Antibody side chains at a helix and loop of a phage connector protein

The site on this phage gp6-like head-tail connector protein from Lactobacillales posed a problem of mixed chemistry. Its helices set acidic and basic side chains among greasy ones, and the adjoining loop placed aromatic rings beside an aspartate. An antibody Fv had to cover the nonpolar surface while compensating any polar groups that it took away from water.

Target sequence: MTEQEKVDLLPIFKERMHIFHDSEDDNLKAIIEGSKSEIKRMTGSDDLNIIGIRELVLERSRYVYNDSVEFFEDNFQAQILGMSAVISETEVTGDESVSTPEDK

Starting Fv: VH: EVQLVQSGAEVKKPGASVKVSCKASGYIFLDYNIHWVRQAPGQGLEWIGGIIIWGNETIYRRKFQGRVTMTADTSTSTVYMELSSLRSEDTAVYYCARSMNGRFKYWGQGTLVTVSS VL: DVQVTQSPSSLSASVGDRVTITCRSSQSLTYSDGYKYLSWYLHKPGKAPQLLIYEASNRASGVPDRFSGSGSGTDFTLTISSLQPEDFATYYCMQSLDRVITFGQGTKVEIK

Co-folded model of the target and the binder:
Amino acid sequence: MTEQEKVDLLPIFKERMHIFHDSEDDNLKAIIEGSKSEIKRMTGSDDLNIIGIRELVLERSRYVYNDSVEFFEDNFQAQILGMSAVISETEVTGDESVSTPEDK
Amino acid sequence: EVQLVQSGAEVKKPGASVKVSCKASGYIFLDYNIHWVRQAPGQGLEWIGGIIIWGNETIYRRKFQGRVTMTADTSTSTVYMELSSLRSEDTAVYYCARSMNGRFKYWGQGTLVTVSS
Amino acid sequence: DVQVTQSPSSLSASVGDRVTITCRSSQSLTYSDGYKYLSWYLHKPGKAPQLLIYEASNRASGVPDRFSGSGSGTDFTLTISSLQPEDFATYYCMQSLDRVITFGQGTKVEIK
Repeated sequence: MTEQEKVDLLPIFKERMHIFHDSEDDNLKAIIEGSKSEIKRMTGSDDLNIIGIRELVLERSRYVYNDSVEFFEDNFQAQILGMSAVISETEVTGDESVSTPEDK
Repeated sequence: EVQLVQSGAEVKKPGASVKVSCKASGYIFLDYNIHWVRQAPGQGLEWIGGIIIWGNETIYRRKFQGRVTMTADTSTSTVYMELSSLRSEDTAVYYCARSMNGRFKYWGQGTLVTVSS
Repeated sequence: DVQVTQSPSSLSASVGDRVTITCRSSQSLTYSDGYKYLSWYLHKPGKAPQLLIYEASNRASGVPDRFSGSGSGTDFTLTISSLQPEDFATYYCMQSLDRVITFGQGTKVEIK
């Protein structure tokens, strides 16, 4: 298996938000890192190669940037729950242990 | 591979509207914004406007304000540009282009819109 | 709105010639972050425009090294060091400092 490619969301977040200067970069990095932490808490993963996780991190970061983060969980409840179910299923069948359905 | 594929050529009468589509593929649609640029016969490139897809915000050149509408459909990864109250001087090739850090590397193939009576 | 003006509007040249095109903006395109919001494009009839130079001086991927850009502030230059047959086209500078984007009027490079 090849090494997992690192994903840097800062350039993408700036593109999506139409921010082309770098004067806020330290703040934006902090927002993104906080969002990764919170999405991991809610779903079980911060793996940005998983599209659903990547989108949730970006959306939460937008809510933080717009001073609206208190509405994020209610607005994304279905996506969070759906992603949490997918992540939970993947962990049961993952390679950390011999993951076959018959073990459970 | 990034691709922008536009709808086919249109022939319209003065006063009508035209809606040109631009279907994006090869990248995550919300990550980048789409702009529209045209070239009329014998004229230079003219920026019409752009859409910030994730924020659903549009920016139009003043000349087109009130006549142009840009929309995006995230379920089909498609941007639309509608130009109304068409005049003969709107005859042009219309291009969509993907913005990246203030520049356009990826372009659609162009759509000829002909406005004639 | 930021205006950009190219010079010349057209020129005639032969294969092998050195060609210089200038672009002047109505205000500085160098932002406080040091980024230069000026790019250059090549356009041929029947084809989509092609990005040549971004950030005033960086060649886009796949662009031959005979193309170079320079400048800062309000004055920018595109240089073709040795014109090739495929370089006969119209060239445009573009500013992207503001939310409203502006192209120069174009410079048509024709075979002499």

Every structure and binding verdict here came from computation, not experiment. HC and LC mark the antibody's heavy and light chains, each numbered sequentially rather than by an antibody scheme. Each mutant was built on, and compared with, the best design so far, called the template.

1. HC Trp54Val + LC Tyr37Met, set against the starting template, was predicted to bind far more weakly. The tryptophan in CDR-H2 had lain against target Phe13, Arg16, Met17, Leu58, Glu59 and Arg62, with a hydrogen bond to Glu59. The tyrosine in CDR-L1 had touched target Phe20 and bonded to its backbone. The mutant could not be placed reliably. Valine was probably too small to replace an indole ring, though the swaps were not separated.

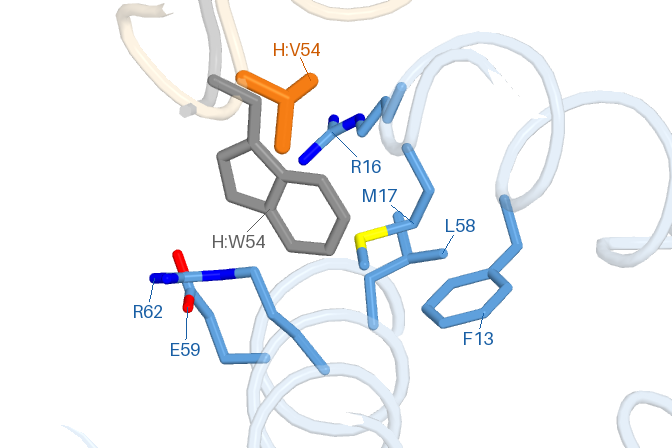
HC Trp54Val overlaid on the template's pose, with the old side chain gray, the new one orange, and target Phe13, Arg16, Met17, Leu58, Glu59 and Arg62 blue. These views use one predicted model apiece and draw its polar contacts as dashes; the discussion ignores those that don't recur across predictions.

2. For HC Leu30Thr + HC Asn101Gln, computed binding was severely impaired. HC Leu30 had rested on target Arg16 and bonded to it through its own backbone, while the backbone of HC Asn101 had bonded to target Glu15. No dependable complex emerged. Both new residues could in principle have kept those bonds, so the cause was unclear.

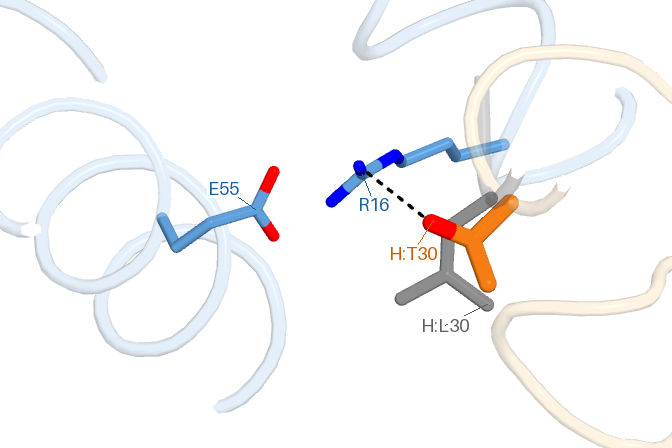
HC Leu30Thr beside target Arg16 and Glu55.

3. In the modelled complex, HC Tyr32Leu bound much less favorably than the template. This CDR-H1 ring had lain against target Glu15, and without it the antibody's position became uncertain. Since the swap stood alone, it suggested that a branched aliphatic group could not stand in for tyrosine's flat face.

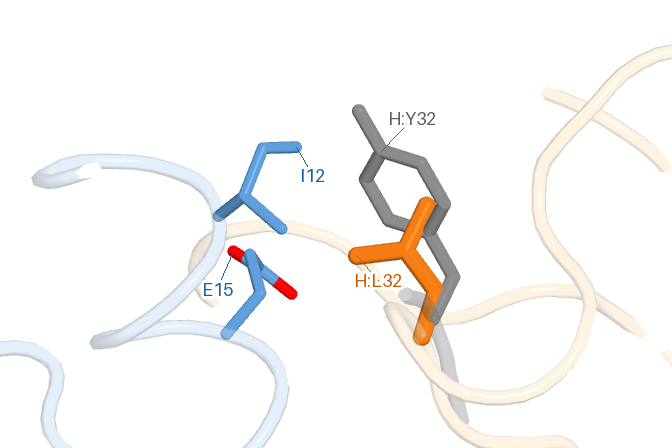
HC Tyr32Leu overlaid on the template's pose, near target Ile12 and Glu15.

4. The prediction was that HC Asp31Leu + HC Trp54Gln greatly weakened binding. HC Asp31 had touched target Ile12 and formed salt bridges with target Arg16 and Arg54, which leucine cannot make. Glutamine kept a hydrogen bond donor at HC position 54 but lacked the broad ring that had spanned the helices. Either loss might explain why no convincing binding mode was found.

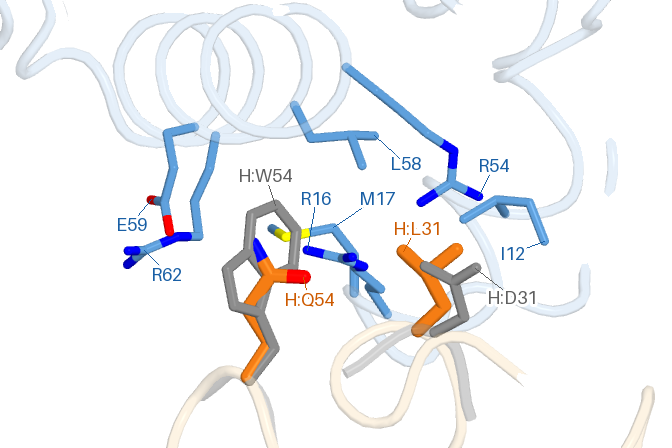
HC Asp31Leu + HC Trp54Gln overlaid on the template's pose, among target Ile12, Arg16, Met17, Arg54, Leu58, Glu59 and Arg62.

5. HC Leu30Thr + LC Asp33Lys, versus the template, was expected to bind far more weakly. LC Asp33 had sat near the like charge of target Asp22, so a lysine looked attractive on paper. Yet the mutant had no trustworthy placement in which to check that pairing. It shared HC Leu30Thr, beside target Arg16, with mutant 2, which cast suspicion on that swap without isolating it.

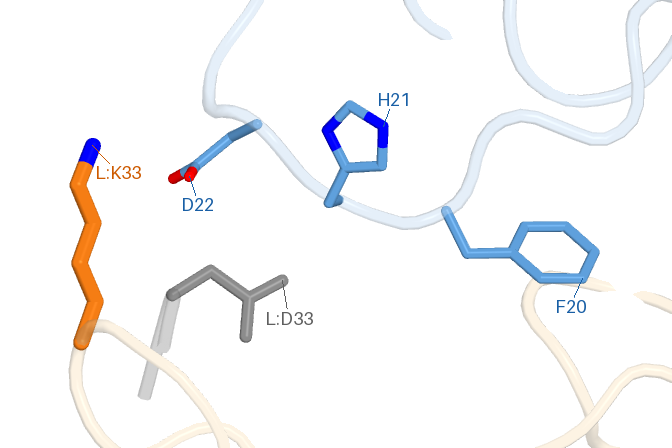
LC Asp33Lys overlaid on the template's pose, near target Phe20, His21 and Asp22.

6. With HC Gly55Leu, predicted binding was greatly improved. Glycine had made no lasting contact, whereas leucine reached target Met17, which the neighboring HC Trp54 also touched. The likely benefit was a wider nonpolar patch shielded from water. Elsewhere, LC Asp33 settled against target Asp22. This mutant became the template.

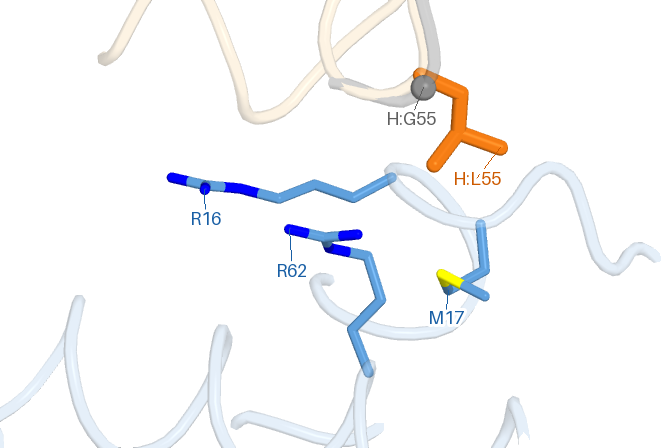
HC Gly55Leu with target Arg16, Met17 and Arg62.

7. In the calculations, HC Asp31Val bound far less favorably than the new template. The swap removed the carboxylate that had paired with target Arg16 and Arg54, and the complex was no longer well defined. Valine might still have suited target Ile12, so the missing charge was the likelier cause.

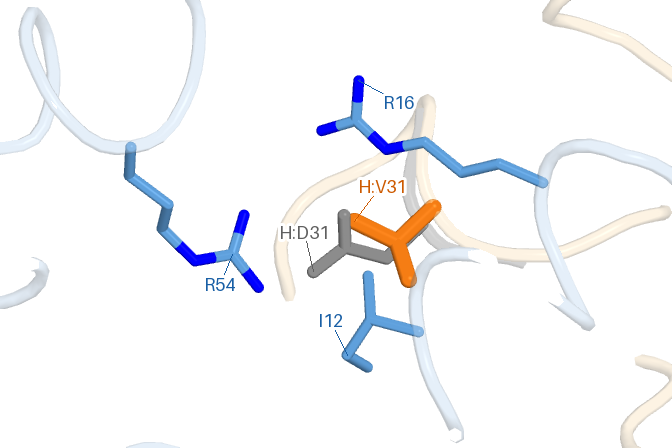
HC Asp31Val overlaid on the template's pose, with target Ile12, Arg16 and Arg54.

8. HC Leu30Trp + LC Tyr37Trp was predicted to weaken binding sharply. Where leucine had pressed on target Arg16, HC Trp30 only grazed it and target Glu55. LC Trp37 still met target Phe20 but lacked the hydrogen bond that tyrosine made, in this template, to the backbone of target His21. The larger rings apparently fitted no better, although the blame could not be divided.

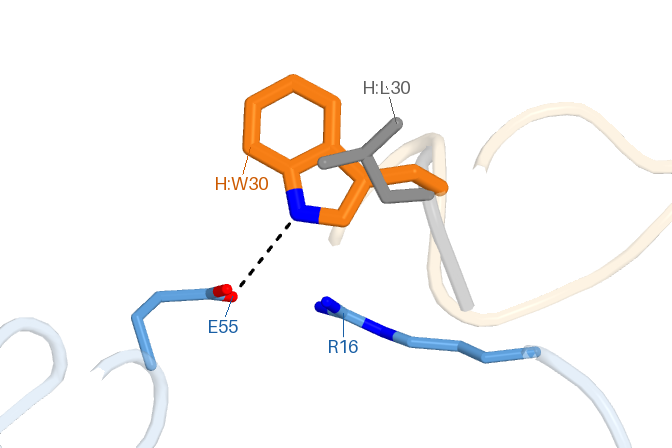
HC Leu30Trp beside target Arg16 and Glu55.

9. HC Asn33Gly, compared with the template, gave much weaker computed binding. The asparagine in CDR-H1 had hydrogen bonded to the backbone of target Glu15, and glycine kept no persistent contact. Losing that anchor, and perhaps loosening the antibody loop, plausibly accounted for the drop.

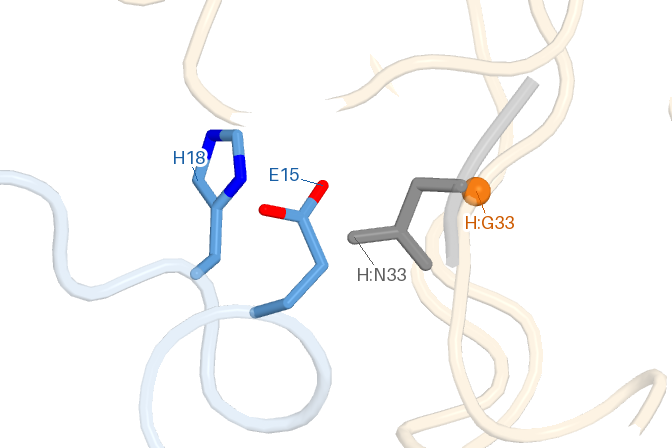
HC Asn33Gly near target Glu15 and His18.

10. For HC Met100Glu, modelled binding was improved. Old and new residues alike, in CDR-H3, only brushed target Glu15. The contacts did not explain the gain, and an acid near another acid would not ordinarily help. The swap joined HC Gly55Leu in the template.

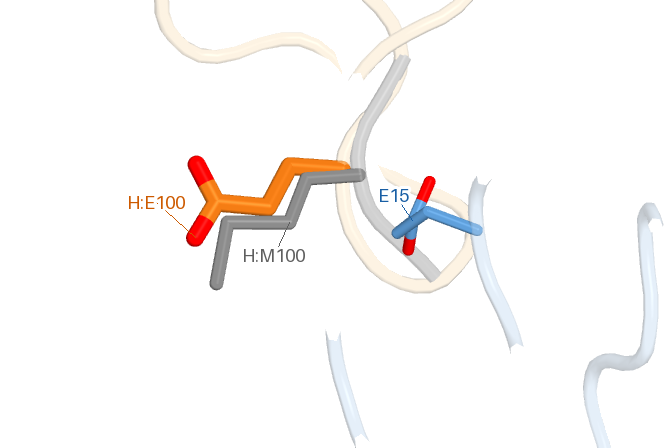
HC Met100Glu near target Glu15.

11. In the modelled complex, HC Asn101Leu + LC Tyr35Lys bound more favorably than the template. Leucine preserved the backbone hydrogen bond to target Glu15 and added packing against target Lys14, Glu15 and Phe20. LC Tyr35 had lacked a regular partner, but lysine lay against target Asp22, formed a salt bridge with it and bonded to the backbone of target Phe20, despite approaching the positive target Lys14. HC Asn33 also engaged target Glu15 more fully, while HC Leu30 stopped leaning on target Arg16 and LC Tyr37 lost a hydrogen bond to the target loop's backbone. Either swap could have supplied the gain, and both were carried forward.

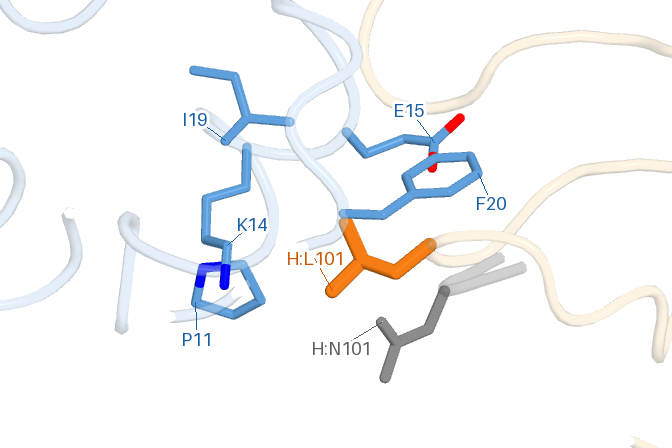
HC Asn101Leu among target Pro11, Lys14, Glu15, Ile19 and Phe20.

12. The prediction for HC Asp31Glu + HC Tyr32Ser was greatly weakened binding. Glutamate retained the salt bridges to target Arg16 and Arg54, but its longer reach brought it near the negative target Glu55. Serine merely skimmed target Glu15, where tyrosine had covered both that residue and target Ile12. Ring loss fitted the result of mutant 3, though repulsion may have contributed.

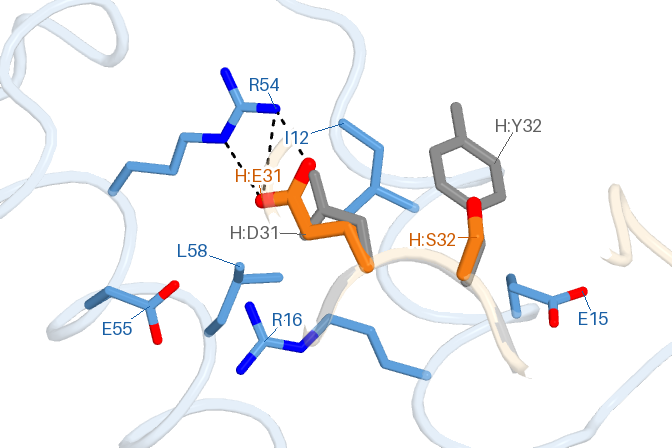
HC Asp31Glu + HC Tyr32Ser with target Ile12, Glu15, Arg16, Arg54, Glu55 and Leu58.

13. HC Leu101Gly + LC Tyr37Phe and the template were predicted to bind about equally. Glycine gave up leucine's packing but kept the backbone bond to target Glu15, and HC Asn33 lost its recently gained contacts. Phenylalanine stayed on target Phe20 and also met target His21. Unless that compensated, the leucine side chain mattered less than its contacts implied. The template was retained.

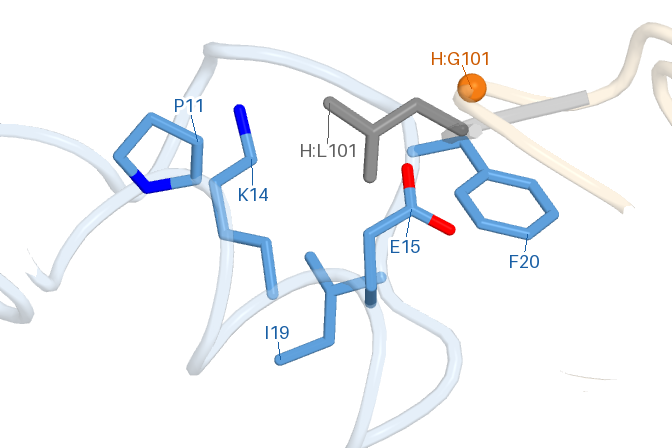
HC Leu101Gly among target Pro11, Lys14, Glu15, Ile19 and Phe20.

14. With LC Asp33Asn + LC Arg99Tyr, computed binding was essentially unchanged. Asparagine hydrogen bonded to target Asp22 without charge repulsion, but lost the aspartate's packing on target His21 and Asp22. In CDR-L3, tyrosine lay across target His18, Ile19 and Phe20, where arginine had hardly reached the histidine. Gains and losses may have cancelled, and neither swap was kept.

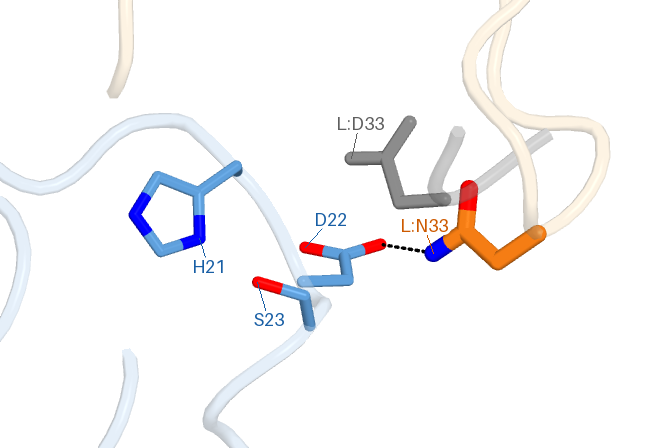
LC Asp33Asn beside target His21, Asp22 and Ser23.

15. In the calculations, HC Asn33Val + LC Asp33Tyr bound much less favorably than the template. Valine still touched target Glu15 and bonded to it through the antibody backbone, but the amide's hydrogen bonds were gone. Tyrosine rested on target Asp22 and Ser23 without the aspartate's bond to the loop backbone. HC Leu101 traded target Phe20 for Pro11, HC Tyr32 left target Ile12, and LC Lys35 lost its bond to target Phe20. Mutant 9 made the missing HC amide the likelier cause.

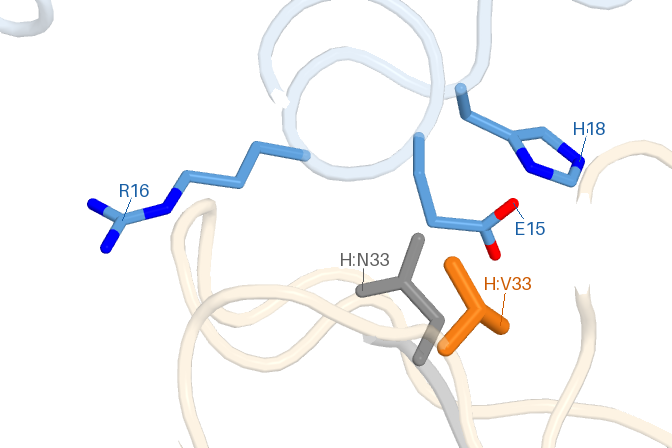
HC Asn33Val with target Glu15, Arg16 and His18.

16. LC Asp33Thr + LC Ser96Leu was expected to leave binding about where it was. Threonine removed the like-charge pairing, hydrogen bonded to target Asp22 and touched target Ser23, which LC Tyr31 now reached too. Leucine covered target Phe20, which serine had scarcely met. However, HC Leu101 and LC Tyr37 came off that ring, and LC Lys35 lost its salt bridge. This looked like an even trade, and the template stood.

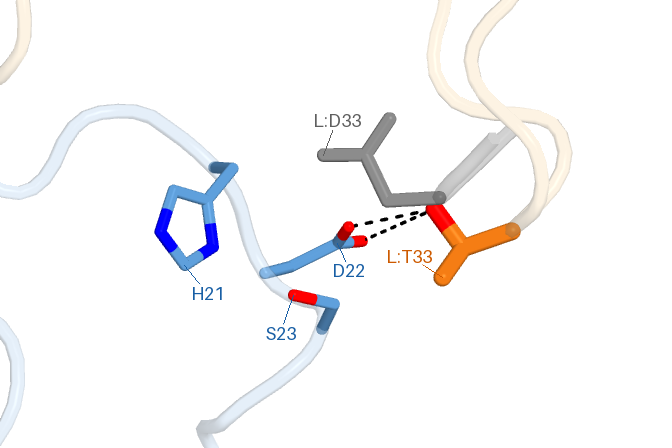
LC Asp33Thr beside target His21, Asp22 and Ser23.

17. HC Glu100Asp + LC Tyr37Ser, versus the template, showed much the same predicted binding. Aspartate put its charge near target Glu15, which glutamate had only brushed, and serine gave up tyrosine's contact with target Phe20. The LC ring therefore seemed dispensable in this background. Neither swap was adopted.

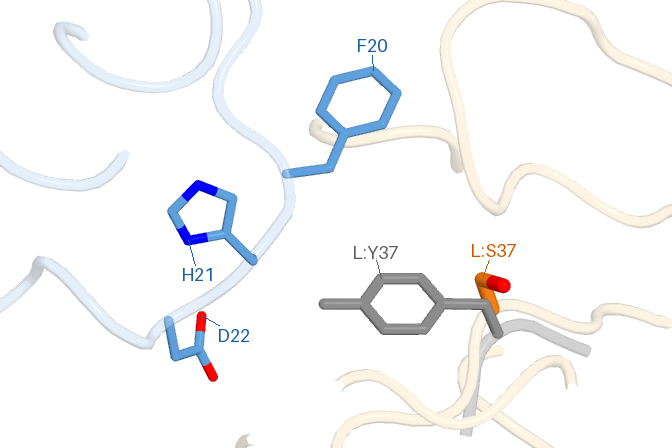
LC Tyr37Ser near target Phe20, His21 and Asp22.

The best design overall was mutant 11, carrying HC Gly55Leu + HC Met100Glu + HC Asn101Leu + LC Tyr35Lys. Its interface was modelled with confidence, and its predicted binding was far better than that of the starting Fv.

Final Fv: VH: EVQLVQSGAEVKKPGASVKVSCKASGYIFLDYNIHWVRQAPGQGLEWIGGIIIWLNETIYRRKFQGRVTMTADTSTSTVYMELSSLRSEDTAVYYCARSELGRFKYWGQGTLVTVSS VL: DVQVTQSPSSLSASVGDRVTITCRSSQSLTYSDGKKYLSWYLHKPGKAPQLLIYEASNRASGVPDRFSGSGSGTDFTLTISSLQPEDFATYYCMQSLDRVITFGQGTKVEIK

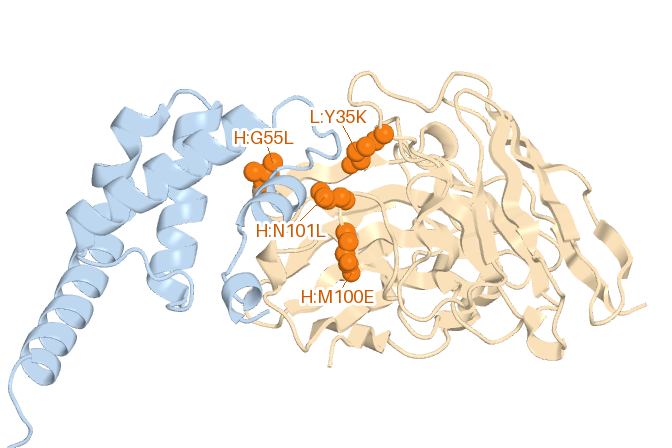
The whole final complex, with the target pale blue, the antibody pale orange and the side chains that differ from the start as orange spheres.

The predictions favored a heavy chain fitted closely to the target's helices. In CDR-H1, that meant a short acid at HC 31 for target Arg16 and Arg54, an aromatic ring at HC 32 over target Ile12 and Glu15, and an amide at HC 33 to hydrogen bond with target Glu15. A lone swap removing any of these features was very costly. In CDR-H2, they favored leucine at HC 55 against target Met17, next to a broad tryptophan at HC 54. Replacing HC Trp54 or HC Leu30 also looked best avoided, although both were changed only in double mutants.

Smaller preferences included an acid at HC 100, for no evident structural reason, and leucine at HC 101 combined with a lysine at LC 35 facing target Asp22. Around the target's loop the predictions were more permissive: within double mutants, they accepted small polar residues at LC 33 and phenylalanine or serine at LC 37. Extra packing from LC 96 or LC 99 brought no net gain in the pairs tried, so a fuller-looking interface was not in itself a sign of tighter predicted binding.